Designing a nanobody against a bacterial glutaredoxin

The target is a bacterial glutaredoxin: MDAQEQIREQITQSPVVLYMKGSPAMPQCGFSSTAVQLLRACGVREFVSVNVLESPEIRQGIKDFSNWPTIPQLYVKGEFVGGCDIMREMYASGELQQLLGGLGPN

The starting nanobody is: QVQLVESGGGLVRTGGSLRLSCAASGSDIGDMIKKWYRQAPGLQREWIATIFPNGLPVYASSVEGRFTGSRENEETVYLYLNNLEPEDTAVYYCEVLVISERRRYWGQGTQVTVSS

Predicted starting complex, target first:
Amino acid sequence: MDAQEQIREQITQSPVVLYMKGSPAMPQCGFSSTAVQLLRACGVREFVSVNVLESPEIRQGIKDFSNWPTIPQLYVKGEFVGGCDIMREMYASGELQQLLGGLGPN
Amino acid sequence: QVQLVESGGGLVRTGGSLRLSCAASGSDIGDMIKKWYRQAPGLQREWIATIFPNGLPVYASSVEGRFTGSRENEETVYLYLNNLEPEDTAVYYCEVLVISERRRYWGQGTQVTVSS
């Protein structure tokens, strides 16, 4: 299965998918750590995470998939939402909270 | 270079409706995330709605149920303002994030005035 097909399947597994460096328990980049903190601040305690450090194919693949060059990347209901800086801005305005309201892997 | 035009503002009575339009054009600009903000005199700009490239909308709680966003095509989104109240009086702005450029563009704004 190529990286694009794998990514398409991953973003449909859960309403919230975060591509990050490391894991939610052990983020390996300050930007990824901040993204996890923002999701938790919005009440999303469980979400699918994909550690791109474990797969160079997915790391490059997700950048090609979204046309966004950096990690982390947040996907909600299959849509690319943004990276860390976008998530911060959305949190400050209340937008991230409204987007994520009631969502989780359940 | 992206060209961004908002339109559709005007004067309406309480309970009235308007349709705002945000058109963003340019060569080879790709997917865009379009957001609506408003700014009443003396207040900070307030986020009110986002329309993602596939048309998925998100609303601020202050307007949810009264305002509806929709995607017309690759360039244009609408914001339908229903059951307008004097507190909705503001300049309404569209912000466009061109994803491939990681660049934001703002329009000039369109005035909405709701009379009692």

The site spans the target's loop at Asn67 to Pro69, a strand at Glu79 to Val81, and helices bearing Ile86, Glu89, Glu95, Gln98 and Leu99. The nanobody's CDR1 and CDR2 loops meet Glu95, CDR2 also covers the strand, and CDR3 reaches Trp68 and Glu89. Numbering is sequential along each chain, not by an antibody scheme, and every swap is in the nanobody. All structures and binding changes here are computed, not measured.

With serine in place of Thr50, isoleucine in place of Leu56 and asparagine in place of Arg102, predicted affinity turns out far lower. Thr50 hydrogen-bonds to target Glu95 and Arg102 rests on target Trp68 and Pro69, but the variant has no reliable pose to compare.

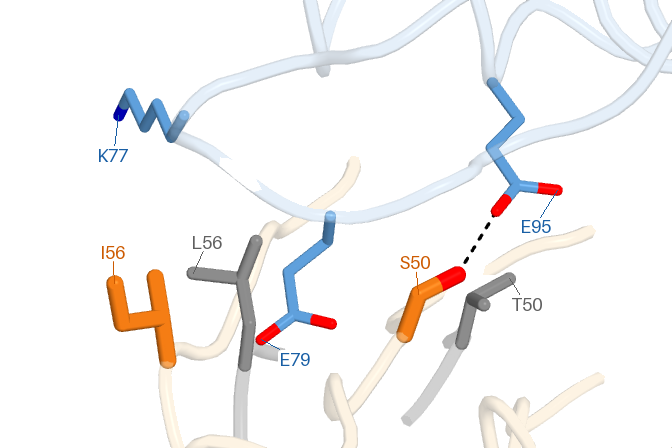
Isoleucine at 56 and serine at 50 near target Lys77, Glu79 and Glu95, with old side chains gray, new ones orange and target residues blue. In every panel, a dashed line is a polar contact in that particular model; some don't hold up in repeat predictions, and the text doesn't count them.

Judged against the best design so far, still the original, arginine in place of Gly30, asparagine in place of Asp31 and glutamine in place of Arg102 leave predicted binding about the same. Positions 30 and 31 make no lasting contact. Glutamine lies on target Trp68 and Pro69 as arginine does, suggesting that charge is dispensable there. The swaps are not kept.

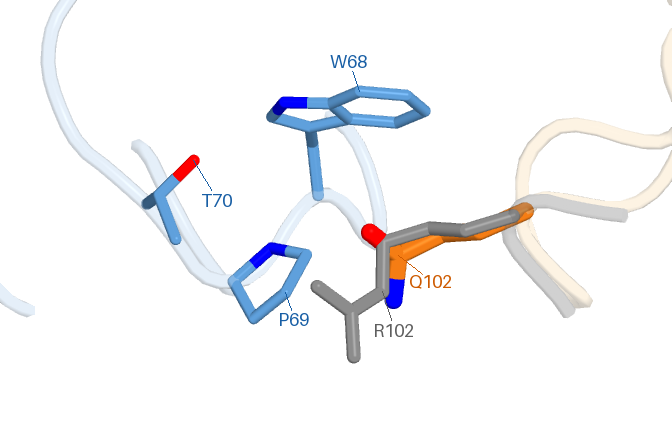
Glutamine at 102 near target Trp68, Pro69 and Thr70.

A variant with histidine in place of Leu97, leucine in place of Ile99 and lysine in place of Arg102 shows a large predicted loss. The original residues graze target Ile86, rest on Phe80 and cover Trp68, respectively. The new complex is too uncertain to show which change matters.

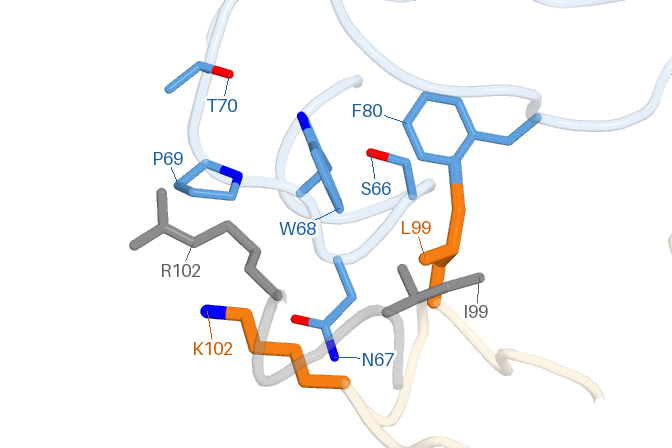
Leucine at 99 and lysine at 102 near target Ser66 to Thr70 and Phe80.

The model estimates that histidine in place of Thr50, proline in place of Leu97 and leucine in place of Ile99 greatly diminish binding. No dependable pose emerges. Histidine may fit poorly beside target Glu95, and proline may distort CDR3.

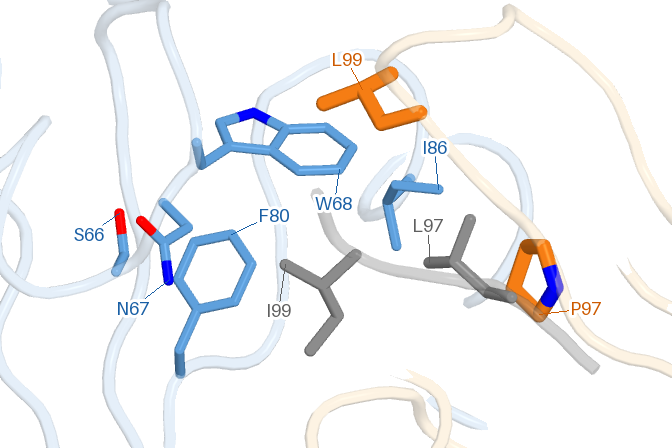
Leucine at 99 and proline at 97, overlaid on the earlier pose, near target Asn67, Trp68, Phe80 and Ile86.

All told, the variant with phenylalanine in place of both Ile33 and Leu97, and isoleucine in place of Arg102, is predicted to bind more weakly. Phe33 now presses on target Phe80 and Val81, Phe97 on Trp68 and Ile86, and Ile102 keeps the old partners. This added hydrophobic contact leaves the loss unexplained.

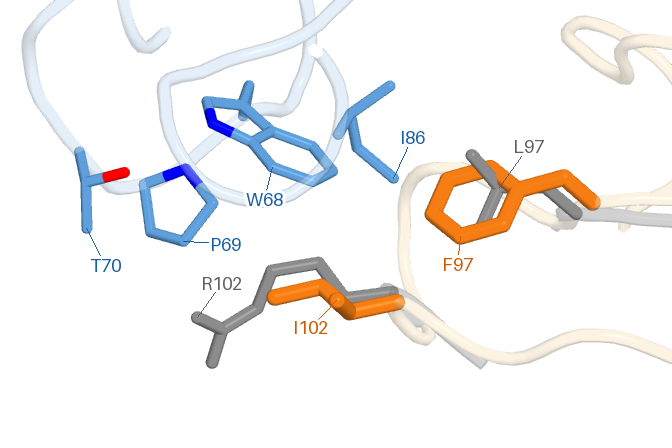
Isoleucine at 102 and phenylalanine at 97 near target Trp68, Pro69 and Ile86.

With histidine in place of Lys35, methionine in place of Phe52 and arginine in place of Pro53, computed affinity is far lower. The pose is unresolved, but shorter, mostly neutral histidine is unlikely to preserve the salt bridge to target Glu95. Phe52's ring, which covers target Glu79, Val81 and Leu99, is also gone.

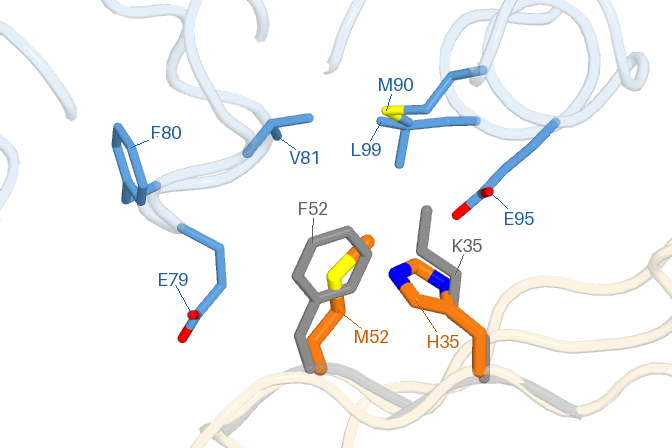
Methionine at 52 and histidine at 35, overlaid on the earlier pose, near target Glu79, Val81, Glu95 and Leu99.

Against the best design so far, arginine in place of Gly30, glutamine in place of Arg102 and tyrosine in place of Arg104 confer improved predicted binding. Arg30 stays off the target, Gln102 keeps the old packing, and Tyr104 replaces a salt bridge to target Glu89 with a hydrogen bond. The first two swaps appeared in the neutral variant, which points to tyrosine, although that variant also changed Asp31. All three are carried forward.

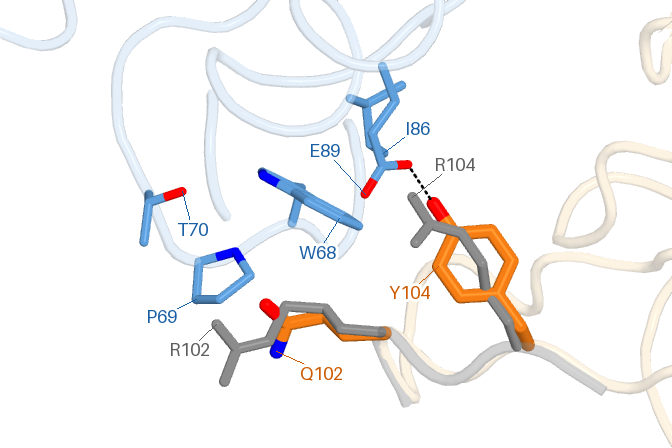
Glutamine at 102 and tyrosine at 104 near target Trp68, Pro69, Ile86 and Glu89.

A variant with asparagine in place of Asp31, leucine in place of Met32 and alanine in place of Pro53 registers a loss in modelled affinity. Position 32 remains out of contact, and 53 still only brushes target Glu79. Target Asn67 loses a light touch from position 31 and packing from the nanobody's Ser100, which may contribute.

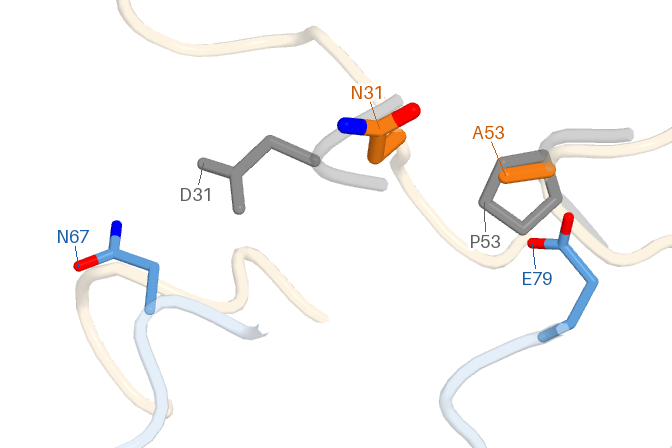
Alanine at 53 and asparagine at 31 near target Asn67 and Glu79.

The model estimates that alanine in place of Pro53, lysine in place of Asn54 and proline in place of Ile99 boost binding. The nanobody's backbone now hydrogen-bonds to target Glu79 from 53 through 56, where previously 54 did, and Leu56 packs against it. Lys54 gives up asparagine's side-chain bond to Glu79 but bonds to the backbone of target Gly78. Pro99 lies on target Asn67 and Trp68, leaving Phe80, while Ser100 stops packing on Asn67.

Alanine supplies a backbone NH that proline lacks, plausibly helping the loop cradle the carboxylate. It made no such bond in the preceding variant, however, so the credit is shared. These swaps join the best design so far.

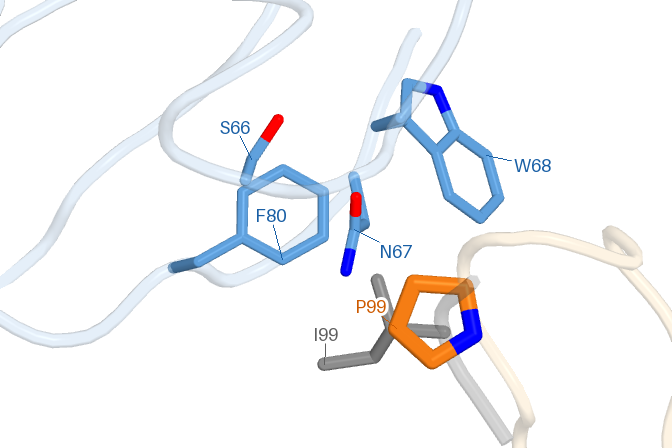
Proline at 99 near target Ser66, Asn67, Trp68 and Phe80.

All told, asparagine in place of Asp31, glycine in place of Leu56 and leucine in place of Tyr104 give weaker predicted binding. Gly56 loses leucine's hold on target Lys77 and Glu79, and neighbouring Phe52 and Lys54 shed contacts too. Leu104 has no hydroxyl to offer target Glu89.

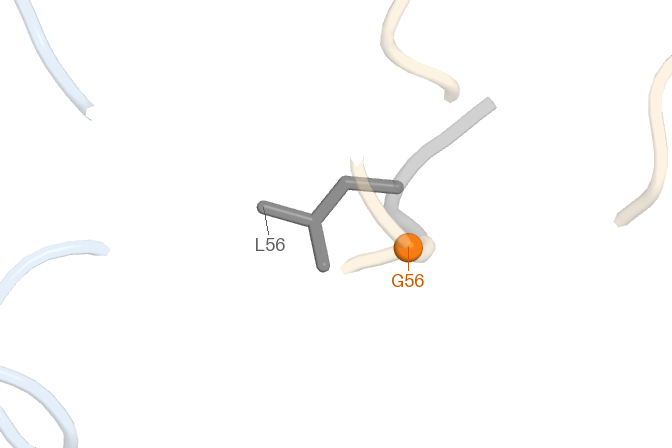
Glycine at 56, with the old binder overlaid on the new pose.

With proline in place of Lys54, aspartate in place of Leu56 and phenylalanine in place of Val58, predicted affinity turns out much lower. No pose is trustworthy. Proline removes an NH and aspartate adds negative charge near target Glu79, while phenylalanine may crowd target Gln98 and Leu99, where valine sits.

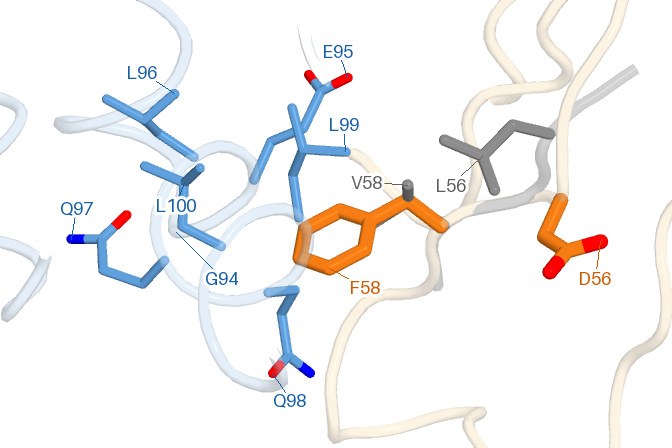
Phenylalanine at 58 and aspartate at 56, overlaid on the earlier pose, with target Gly94 to Leu100.

Relative to the best design so far, glycine in place of Ala53, threonine in place of Leu56 and leucine in place of Tyr59 sharply diminish predicted binding. Positions 53 and 59 keep their backbone bonds to target Glu79 and Gln98. Thr56 only skims target Lys77, and Lys54 again loses contacts, suggesting that leucine braces this loop.

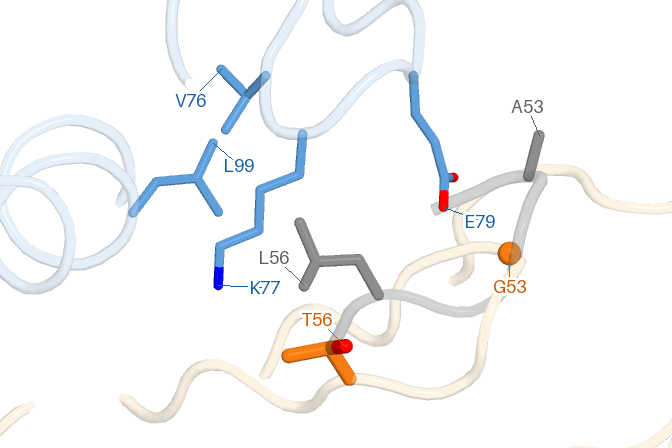
Threonine at 56 and glycine at 53 near target Val76, Lys77, Glu79 and Leu99.

A variant with leucine in place of Ile33, valine in place of Ala53 and aspartate in place of Tyr104 shows a steep computed loss. Its placement is uncertain. Branched valine might disturb the turn around target Glu79, and aspartate could repel target Glu89.

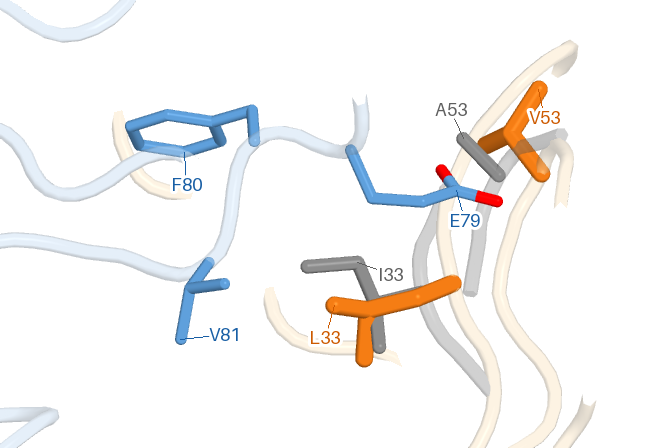
Leucine at 33 and valine at 53, overlaid on the earlier pose, near target Glu79, Phe80 and Val81.

The model estimates that tyrosine in place of Phe52, proline in place of Gly55 and phenylalanine in place of Leu97 severely reduce binding. It finds no convincing pose. Proline cannot donate glycine's backbone bond to target Glu79, and the larger side chains may fit poorly against target Val81 and Trp68.

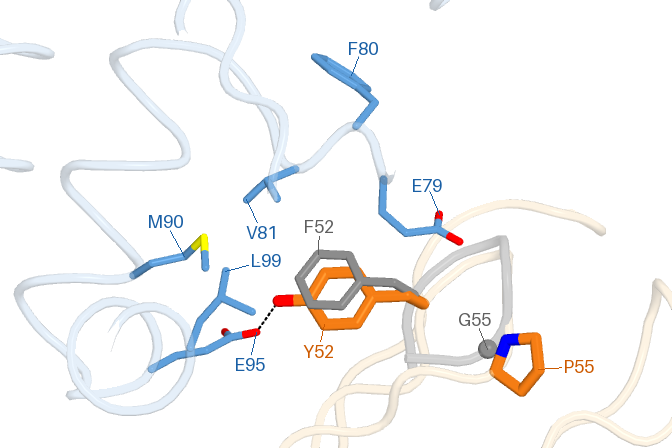
Tyrosine at 52 and proline at 55 near target Glu79, Val81, Met90 and Leu99.

All told, the variant with valine in place of Thr50, glycine in place of Leu56 and phenylalanine in place of Tyr59 is expected to bind far more weakly. Valine has threonine's shape but no hydroxyl for target Glu95. The nanobody shifts, position 59 leaves target Gln98, and Phe52, Lys54 and Gly56 all lose contacts.

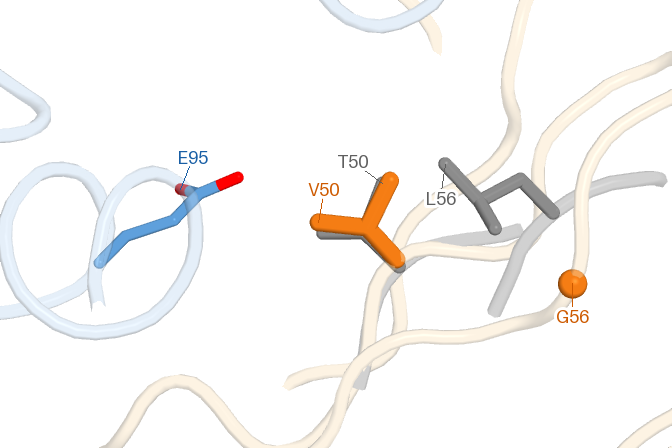
Glycine at 56 and valine at 50, with the old binder overlaid on the new pose and target Glu95 drawn.

With leucine in place of Ile33, methionine in place of Phe52 and arginine in place of Leu56, modelled affinity is lower. Leu33 and Met52 no longer reach target Val81. Arg56 brings positive charge close to target Lys77, a likely repulsion, and the loop loses bonds to target Gly78 and Glu79.

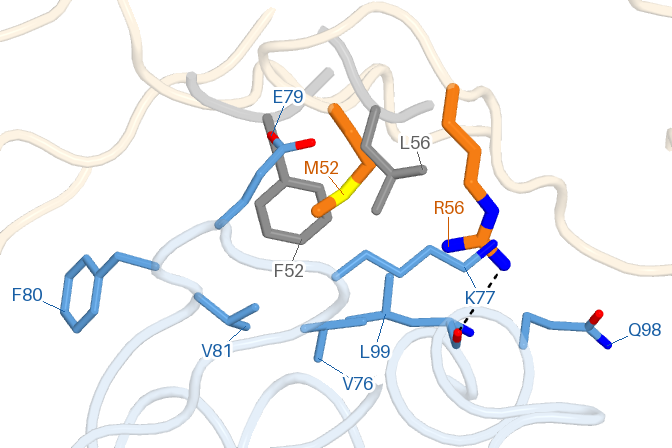
Methionine at 52 and arginine at 56 near target Lys77, Glu79, Val81 and Leu99.

Judged against the best design so far, arginine in place of Lys35, lysine in place of Phe52 and histidine in place of Gly55 greatly weaken predicted binding. The complex is poorly defined. Arginine retains the charge suited to target Glu95, but Lys52 would put a charge against hydrophobic target Val81 and Leu99.

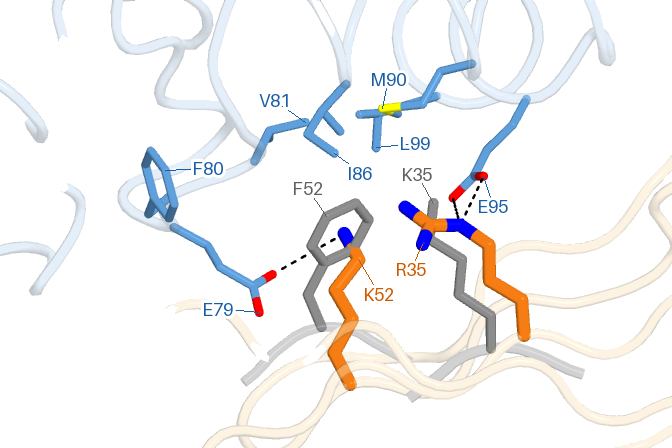
Lysine at 52 and arginine at 35 near target Glu79, Val81, Glu95 and Leu99.

A variant with aspartate in place of Val58, valine in place of Pro99 and phenylalanine in place of Tyr104 shows a large predicted loss. With no reliable pose, we can only infer causes: charge against target Leu99, a looser CDR3 beside Trp68, or no hydroxyl for Glu89.

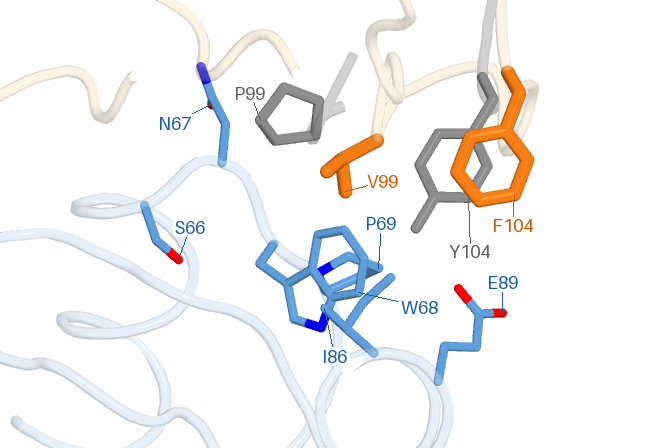
Valine at 99 and phenylalanine at 104, overlaid on the earlier pose, near target Asn67, Trp68, Ile86 and Glu89.

The model estimates that methionine in place of Phe52, asparagine in place of Ser100 and aspartate in place of Tyr104 strongly diminish binding. Asn100 keeps the backbone bond to target Asn67 and adds packing. However, Met52 again misses target Val81, Asp104 leaves Glu89, and positions 54 to 56 lose hydrogen bonds to Gly78 and Glu79.

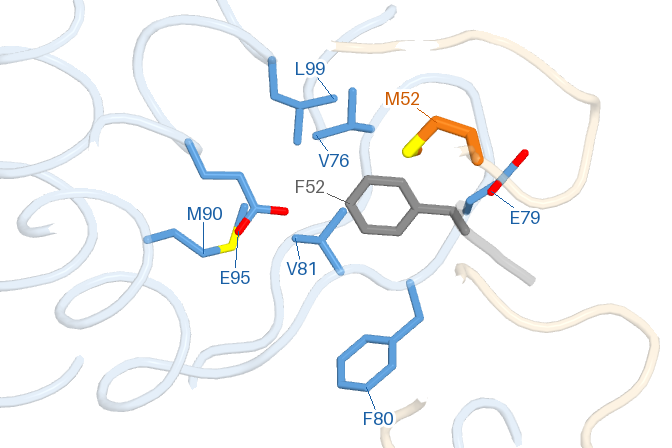
Methionine at 52 near target Glu79, Val81, Met90 and Leu99.

The best design overall carries Arg30, Ala53, Lys54, Pro99, Gln102 and Tyr104. It has a confidently modelled interface and is predicted to bind better than the start: QVQLVESGGGLVRTGGSLRLSCAASGSDIRDMIKKWYRQAPGLQREWIATIFAKGLPVYASSVEGRFTGSRENEETVYLYLNNLEPEDTAVYYCEVLVPSEQRYYWGQGTQVTVSS

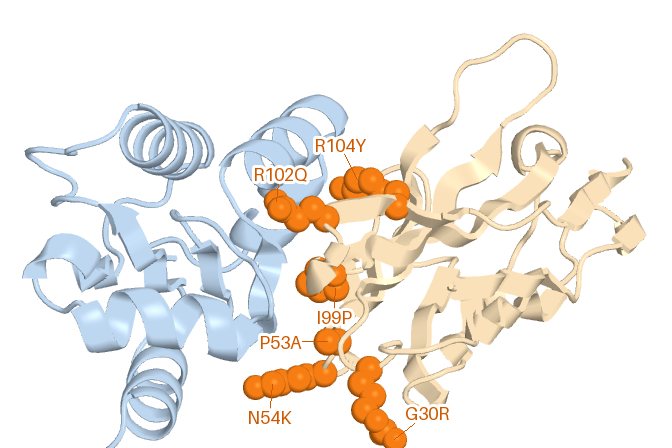
The final complex, with the target pale blue, the nanobody pale orange and changed side chains as orange spheres.

Because swaps came in groups, each preference is an inference. The predictions favor a CDR2 turn offering backbone NH groups to target Glu79, built from Ala53, Lys54, Gly55 and Leu56. They favor hydrophobic support from Phe52 on target Val81 and Leu99, Leu56 on Lys77 and Glu79, and a compact Val58 on Gln98 and Leu99. The target's helical glutamates suit donors: Lys35 and Thr50 for Glu95, and Tyr104 for Glu89. Around target Trp68, the favored packing comes from Leu97, Pro99 and Gln102, with no evident need for charge at 102. The predictions argue against proline within the CDR2 turn, shrinking or charging position 56, replacing Phe52, acids facing the target's glutamates, and adding bulk merely to gain contact.